# Mutating a minibinder against a Campylobacterota phosphoesterase

The binder covered a mixed surface on a phosphoesterase from Campylobacterota: a largely hydrophobic helix and loop, adjoining strands, and a pair of aspartates. Every structure and binding prediction described here came from computation, not measurement.

Target sequence: MKIGIMSDTHRKTGRAKKVIDLLLKEGVEFILHAGDIVEEEVLEYLEKVHVRYVAVLGNNDFHLYKVVDKYNLTTEPHYFKLAGKTWKLMHYPKYMFPLDTDIIVYGHTHDVDITFNGKNLILNPGEVCARDHGFSTCMTLDITDEKYIVTLFYRKVKTKEWKTKVKEFTLPKA

Starting binder, 65 residues: MTAKDLGFKSEERLKMWLREYLESSPEEQRSIIEYLFARAAQNPKGSGDPEETLRFIDAKIAELQ

On the target, the hydrophobic stretch comprised P93, M96, F97, P98 and L99. The strands contributed Y106, D113 to F116, and I122, while loops supplied T109, D111, N117 and H133. The binder met this surface mainly with its first two helices. Each step mutated the working design, meaning the best binder so far, and was compared with it.

## Step 1: W17Y/Q42N

The W17Y/Q42N form of the binder was predicted to grip the target far more tightly. In helix 1, tyrosine kept tryptophan's contacts with target P93, M96 and F97 but no longer reached Y106. In helix 2, the shorter asparagine still lay against target T115 and hydrogen-bonded to the F116 backbone, giving up the bond to I114. Smaller side chains may have let the helices seat better, though neither mutation could be credited alone. Both were carried forward.

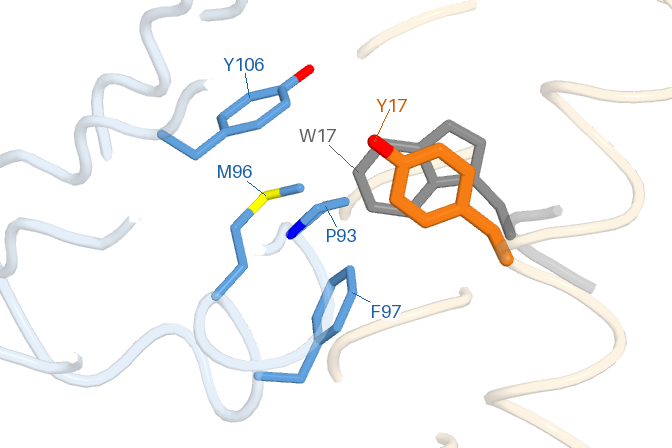
W17Y beside target P93, M96, F97 and Y106, with the old side chain gray, the new one orange and target residues blue. The close-ups each come from a single predicted structure, whose polar contacts are dashed; a bond that most other predictions lack is treated as absent in the text.

## Step 2: F37I

With F37I, the binder appeared in the model to bind more tightly. Neither residue at this helix 2 position made a lasting contact with the target, so any benefit was presumably indirect, perhaps through the binder's own packing. I37 joined the working design.

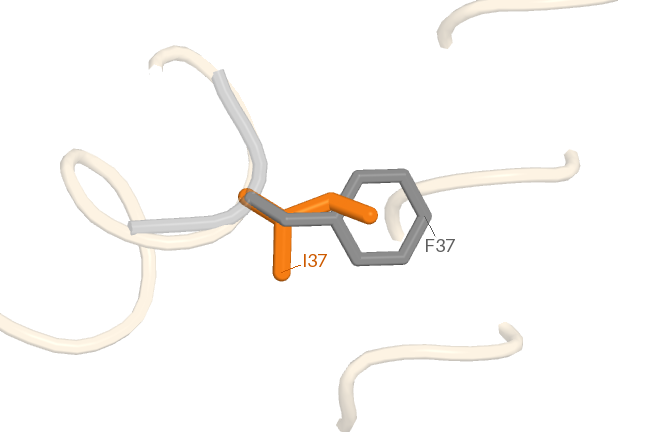
F37I, with no target residue near enough to draw.

## Step 3: E28L/Y35W

In the E28L/Y35W variant, the binder's predicted hold was weaker, and both helix 2 mutations were dropped. Leucine leaned more firmly than glutamate on target F97 and P98. Tryptophan kept tyrosine's contacts with target M96, F97, T115 and I122 and a hydrogen bond to D113, but lost the bond to Y106. Binder Y17, E20 and E27 also came away from target F97, K94 and P98, respectively, suggesting that the added bulk disturbed the fit.

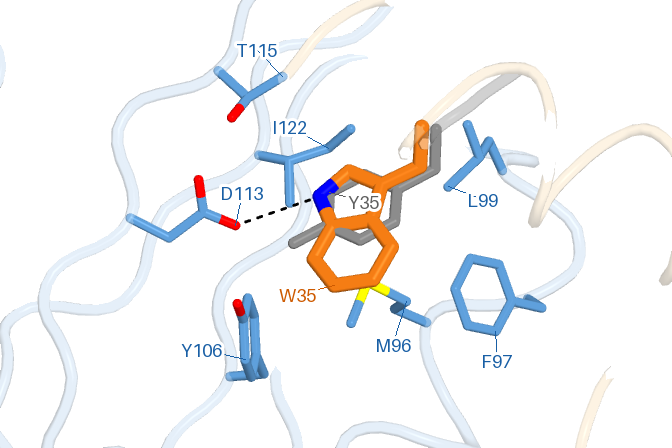
Y35W among target M96, F97, L99, Y106, D113, T115 and I122.

## Step 4: M16F/S31G

For the binder in complex with the target, M16F/S31G was computed to enhance affinity. In helix 1, phenylalanine retained methionine's contact with target P93 and added K94. In helix 2, glycine only grazed target F97 and L99, whereas serine had rested against F97 and P98 and hydrogen-bonded to the L99 backbone. The ring's broader contact may have outweighed that loss, or glycine may have allowed a closer approach. Both were kept.

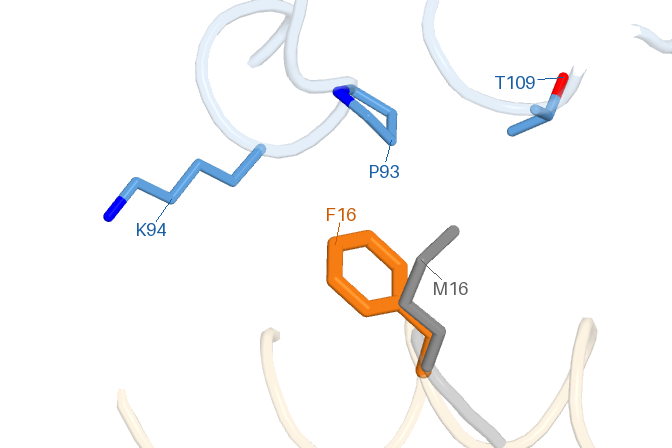
M16F near target P93, K94 and T109.

## Step 5: I32T

I32T, within the binding region of helix 2, was predicted to disfavor binding. Threonine still touched target F97, but binder Y17 lost its contact with M96. A smaller, polar side chain probably supported this hydrophobic cluster less well, and isoleucine stayed.

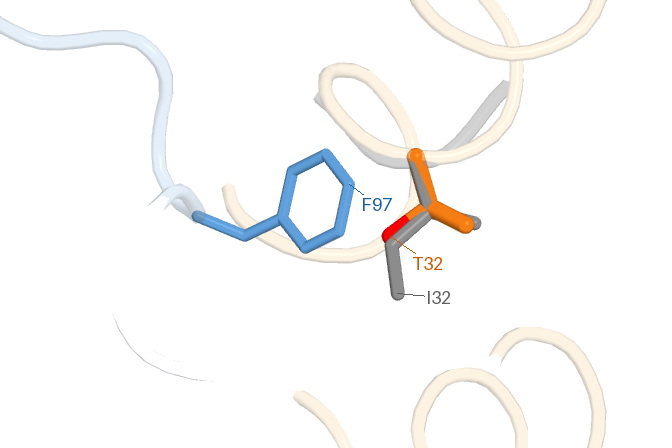
I32T next to target F97.

## Step 6: R13Y/A38Y

In predicted binding, R13Y/A38Y made the binder far inferior to the working design, and it was discarded. Arginine in helix 1 had formed a salt bridge with target D111 and a hydrogen bond to the T109 backbone; tyrosine merely brushed D111. In helix 2, Y38 met target N117 as alanine had, but nearby binder N42 lost its hold on T115 and F116. Lost charge pairing and crowding were both plausible causes.

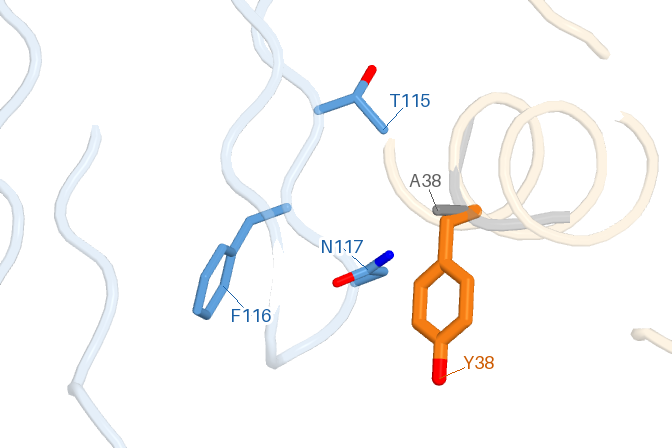
A38Y beside target T115, F116 and N117.

## Step 7: D5S/S25T

The D5S/S25T form was expected to grip the target about as tightly as the working design. Both positions lay in binder loops and stayed clear of the target. Binder K9 lost a salt bridge to target D111 without evident cost, hinting that this link was dispensable. Neither mutation was retained.

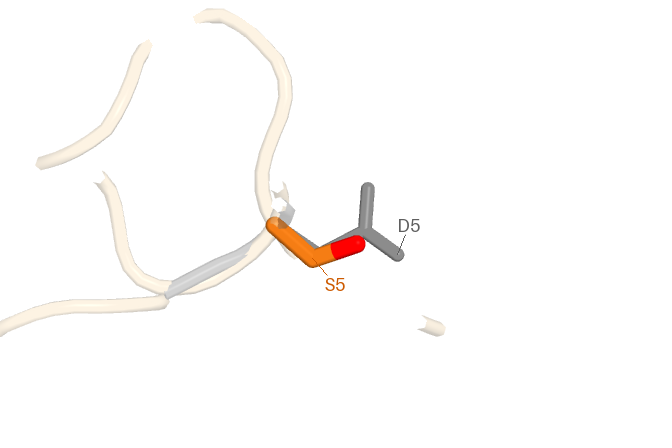
D5S, with no target residue within drawing range.

## Step 8: R13L/N42Q

With R13L/N42Q, the modelled binder appeared to bind less tightly and was set aside. Leucine touched target T109 but could form neither arginine's hydrogen bond there nor its salt bridge to D111. Glutamine restored the bond to the target's I114 backbone, and binder Y35 gained contact with D113, yet these did not compensate. The missing charge was a likely cause, although returning to the longer amide at 42 may also have hurt.

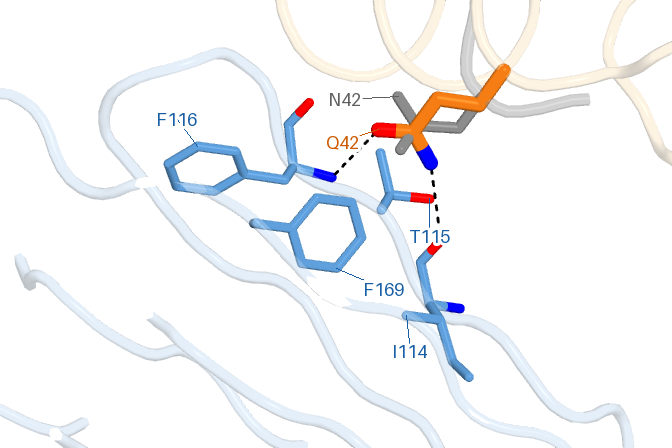
N42Q alongside target I114, T115, F116 and F169.

## Step 9: A38H

In the A38H variant, the computed hold on the target was much weaker. The binder adopted a different pose, in which histidine left target N117, lay against M96, T115 and I122, and hydrogen-bonded to D113. Binder Y35 had held those same partners in the working design. This lone mutation suggested that the original arrangement had no room for a ring at 38, so alanine remained.

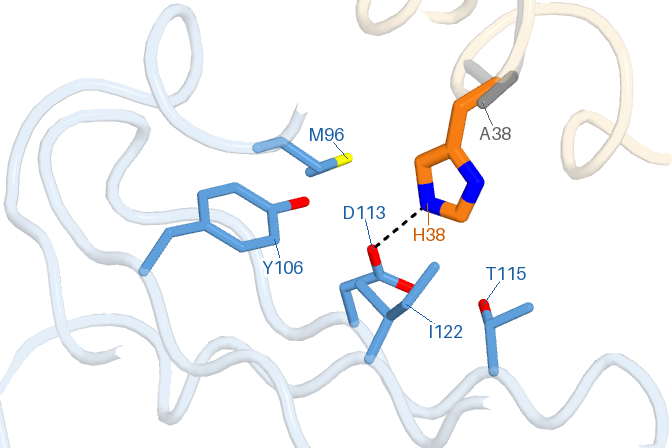
A38H with target M96, Y106, D113, T115 and I122, the old binder superimposed on the new pose.

## Step 10: K9F/Y17H/E27N/E28L

K9F/Y17H/E27N/E28L was predicted to reduce affinity sharply and was not adopted. Loop residue F9 stayed against target D111 and H133 but lacked lysine's salt bridge and hydrogen bond to them. H17 only skimmed target P93, M96 and F97, and N27 nearly lost P98, while L28 kept glutamate's contacts with F97 and P98. A smaller, more polar ring at 17 plausibly covered the hydrophobic patch poorly, but the blame could not be divided.

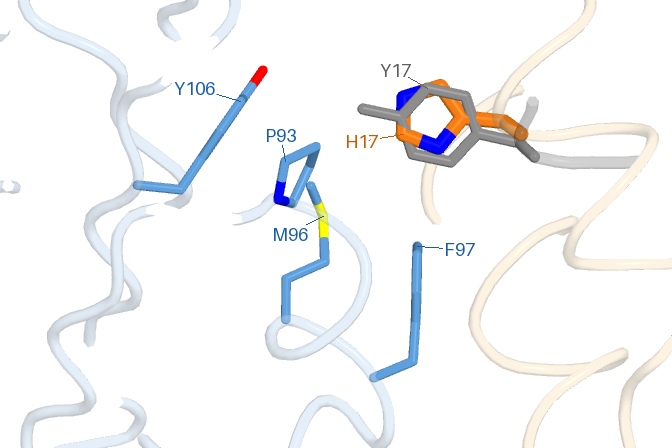
Y17H facing target P93, M96, F97 and Y106.

## Step 11: E27D/A38I

E27D/A38I, both in helix 2, strongly disfavored binding in the prediction and was dropped. The variant could not be placed reliably on the target, so its contacts were unknown. Previously, E27 had touched target P98 and A38 had touched N117. Branched isoleucine fitted the pattern of trouble with larger residues at 38, though the shorter acid at 27 could have contributed.

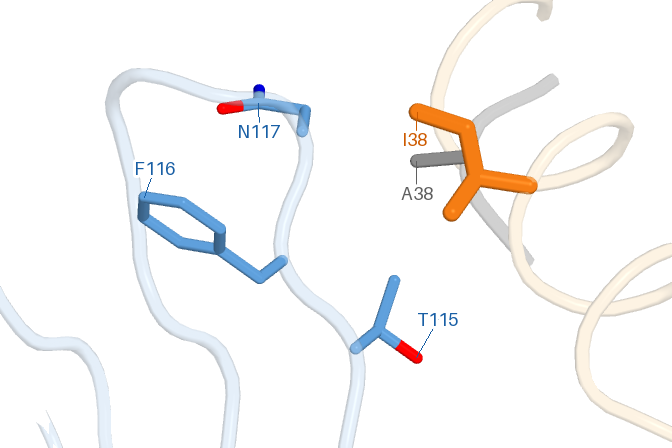
A38I near target T115, F116 and N117.

## Step 12: E20Q/E28Q

In terms of expected binding, E20Q/E28Q left the binder roughly on par with the working design, which was kept. In helix 1, E20 had hardly reached target K94, whereas glutamine bonded to its backbone and rested against both K94 and F97. Q28 preserved the contacts with target F97 and P98. Neither negative charge seemed essential, and the added contacts brought no clear gain.

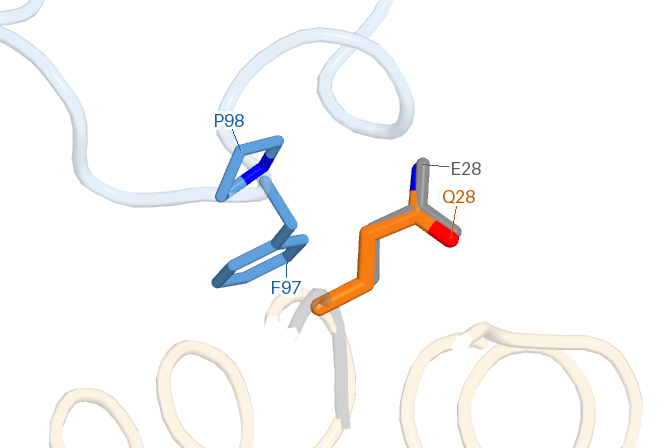
E28Q beside target F97 and P98.

## Step 13: G48S

The G48S form was predicted to grip the target about as tightly as before. Neither residue at this loop position engaged the target, and the loop apparently tolerated a small side chain. Glycine was retained.

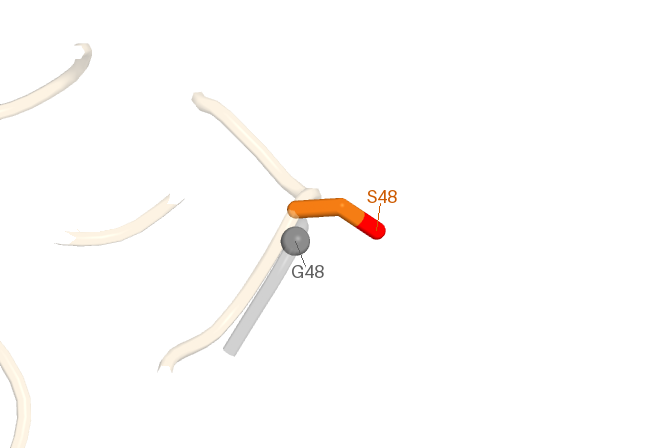
G48S, with no target residue close enough to show.

## Step 14: E28L/G31L

With E28L/G31L, the binder appeared by computation to bind far less tightly, and the pair was left behind. L31 pressed against target P98 and L99, while L28 kept P98 but lost F97. Elsewhere, binder E27 left P98 and K9 lost its salt bridge to D111. New polar links, from binder R13, R39 and N42 to target D132, Y106 and K167 respectively, suggested a shifted interface. Leucine at 31 may have wedged helix 2 away from F97, although E28L, never tried alone, also remained suspect.

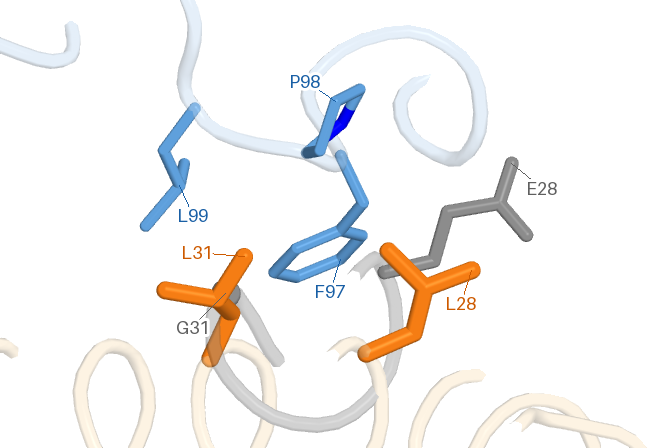
E28L and G31L with target F97, P98 and L99.

## Step 15: K45E

In the K45E variant, the predicted hold was essentially unchanged. Reversing the charge probably mattered little because this loop position had no persistent target partner in either form. The mutation was not carried forward.

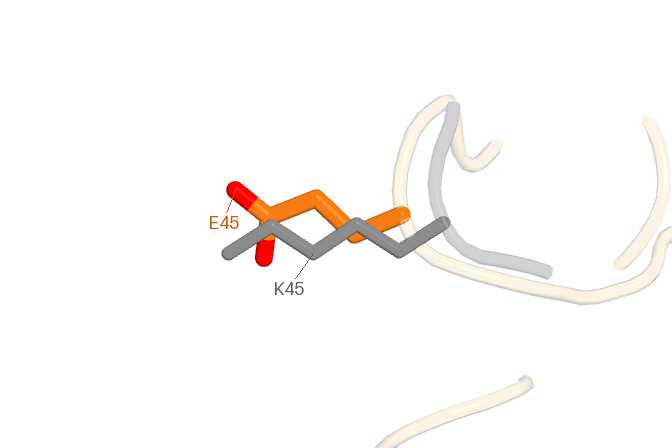
K45E, with no target residue near enough to appear.

## Step 16: R13K/F16Y/E20L/I61L

R13K/F16Y/E20L/I61L was modelled as an affinity-enhancing change, and all four mutations entered the working design. K13 kept the salt bridge to target D111 without arginine's bond to T109. Y16 stayed against target P93 and hydrogen-bonded to the K94 backbone, as its added hydroxyl allowed. L20 gave target K94 and F97 a nonpolar neighbor where glutamate had made little contact. Position 61, in helix 3, remained off the interface.

Binder K9 let go of target D111, and E28 of P98. Better coverage of the target's helix and F97 may have outweighed these losses, but no mutation was isolated.

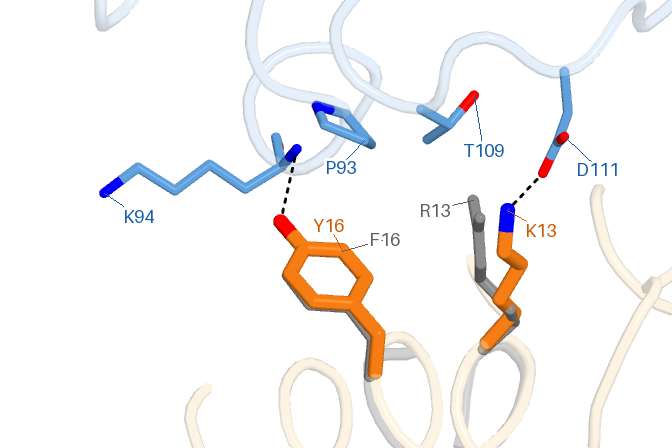
F16Y and R13K with target P93, K94, T109 and D111.

## Step 17: K9R/E34D/Y35L/R39T

K9R/E34D/Y35L/R39T was computed to disfavor binding heavily and was rejected. No dependable binding arrangement emerged. Beforehand, K9 had touched target H133 and E34 had grazed L99, and both substitutions preserved charge. The likelier causes were removing Y35, with its broad nonpolar contact and hydrogen bonds to target Y106 and D113, and removing R39's salt bridge to D113.

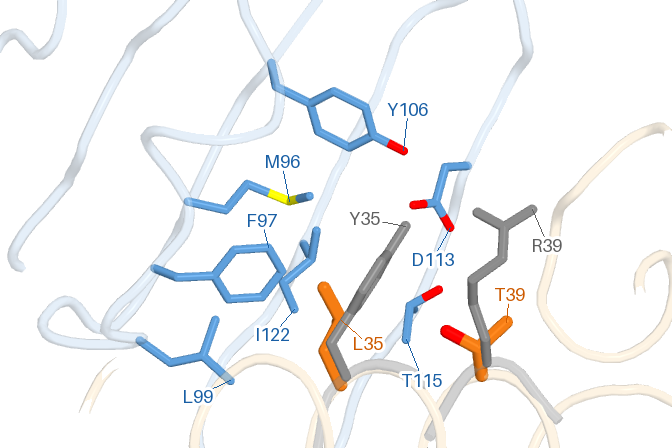
Y35L and R39T with target M96, F97, L99, Y106, D113, T115 and I122, the variant superimposed on the earlier design's pose.

## Step 18: R39N

In predicted binding, R39N made the binder inferior to the working design. The short, neutral asparagine in helix 2 made only glancing contact with target D113 and T115, and the salt bridge to D113 was gone. Binder E28 regained target P98 without making up the difference. This single mutation pointed to the value of a long, positive side chain here, and arginine stayed.

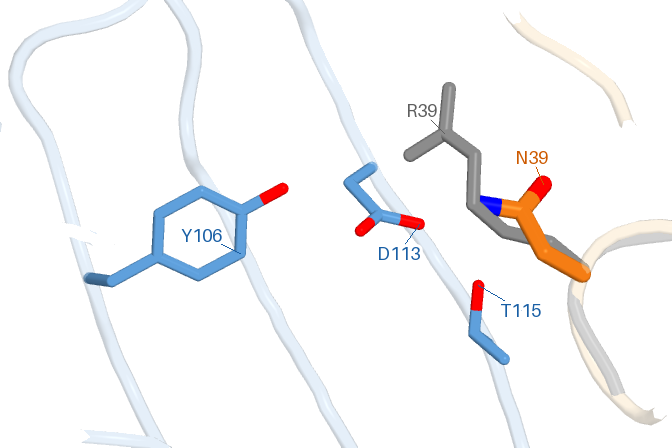
R39N near target Y106, D113 and T115.

## The final design

The best design overall came from step 16 and carried R13K/M16Y/W17Y/E20L/S31G/F37I/Q42N/I61L relative to the start. It was predicted to bind far better than the starting binder, with a confidently modelled interface.

Final sequence: MTAKDLGFKSEEKLKYYLRLYLESSPEEQRGIIEYLIARAANNPKGSGDPEETLRFIDAKLAELQ

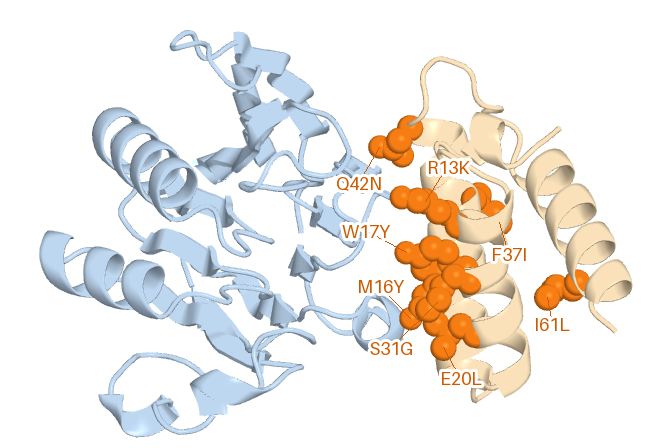
The final complex, with the target pale blue, the binder pale orange and side chains that differ from the start as orange spheres.

## What this target wants from a binder

The predictions favored nonpolar coverage of target P93, M96 and F97, supplied by binder Y16, Y17, L20 and I32, with Y16 also bonding to the K94 backbone. Binder Y35 joined that patch to the strands while hydrogen-bonding to target Y106 and D113, and N42 held the F116 backbone. Positive side chains suited the aspartates: lysine or arginine at binder position 13 for D111, and arginine at 39 for D113. Away from the interface, isoleucine was preferred to phenylalanine at 37, while the loop mutations at 5, 25, 45 and 48 made little difference.

The predictions argued against enlarging A38, neutralizing R39 and placing threonine at 32. With less certainty, since these came in combinations, they also disfavored removing the charge at 13, replacing Y35, and placing histidine at 17 or leucine at 28 or 31. Overall, they favored side chains that fitted the available space over those that simply added contacts.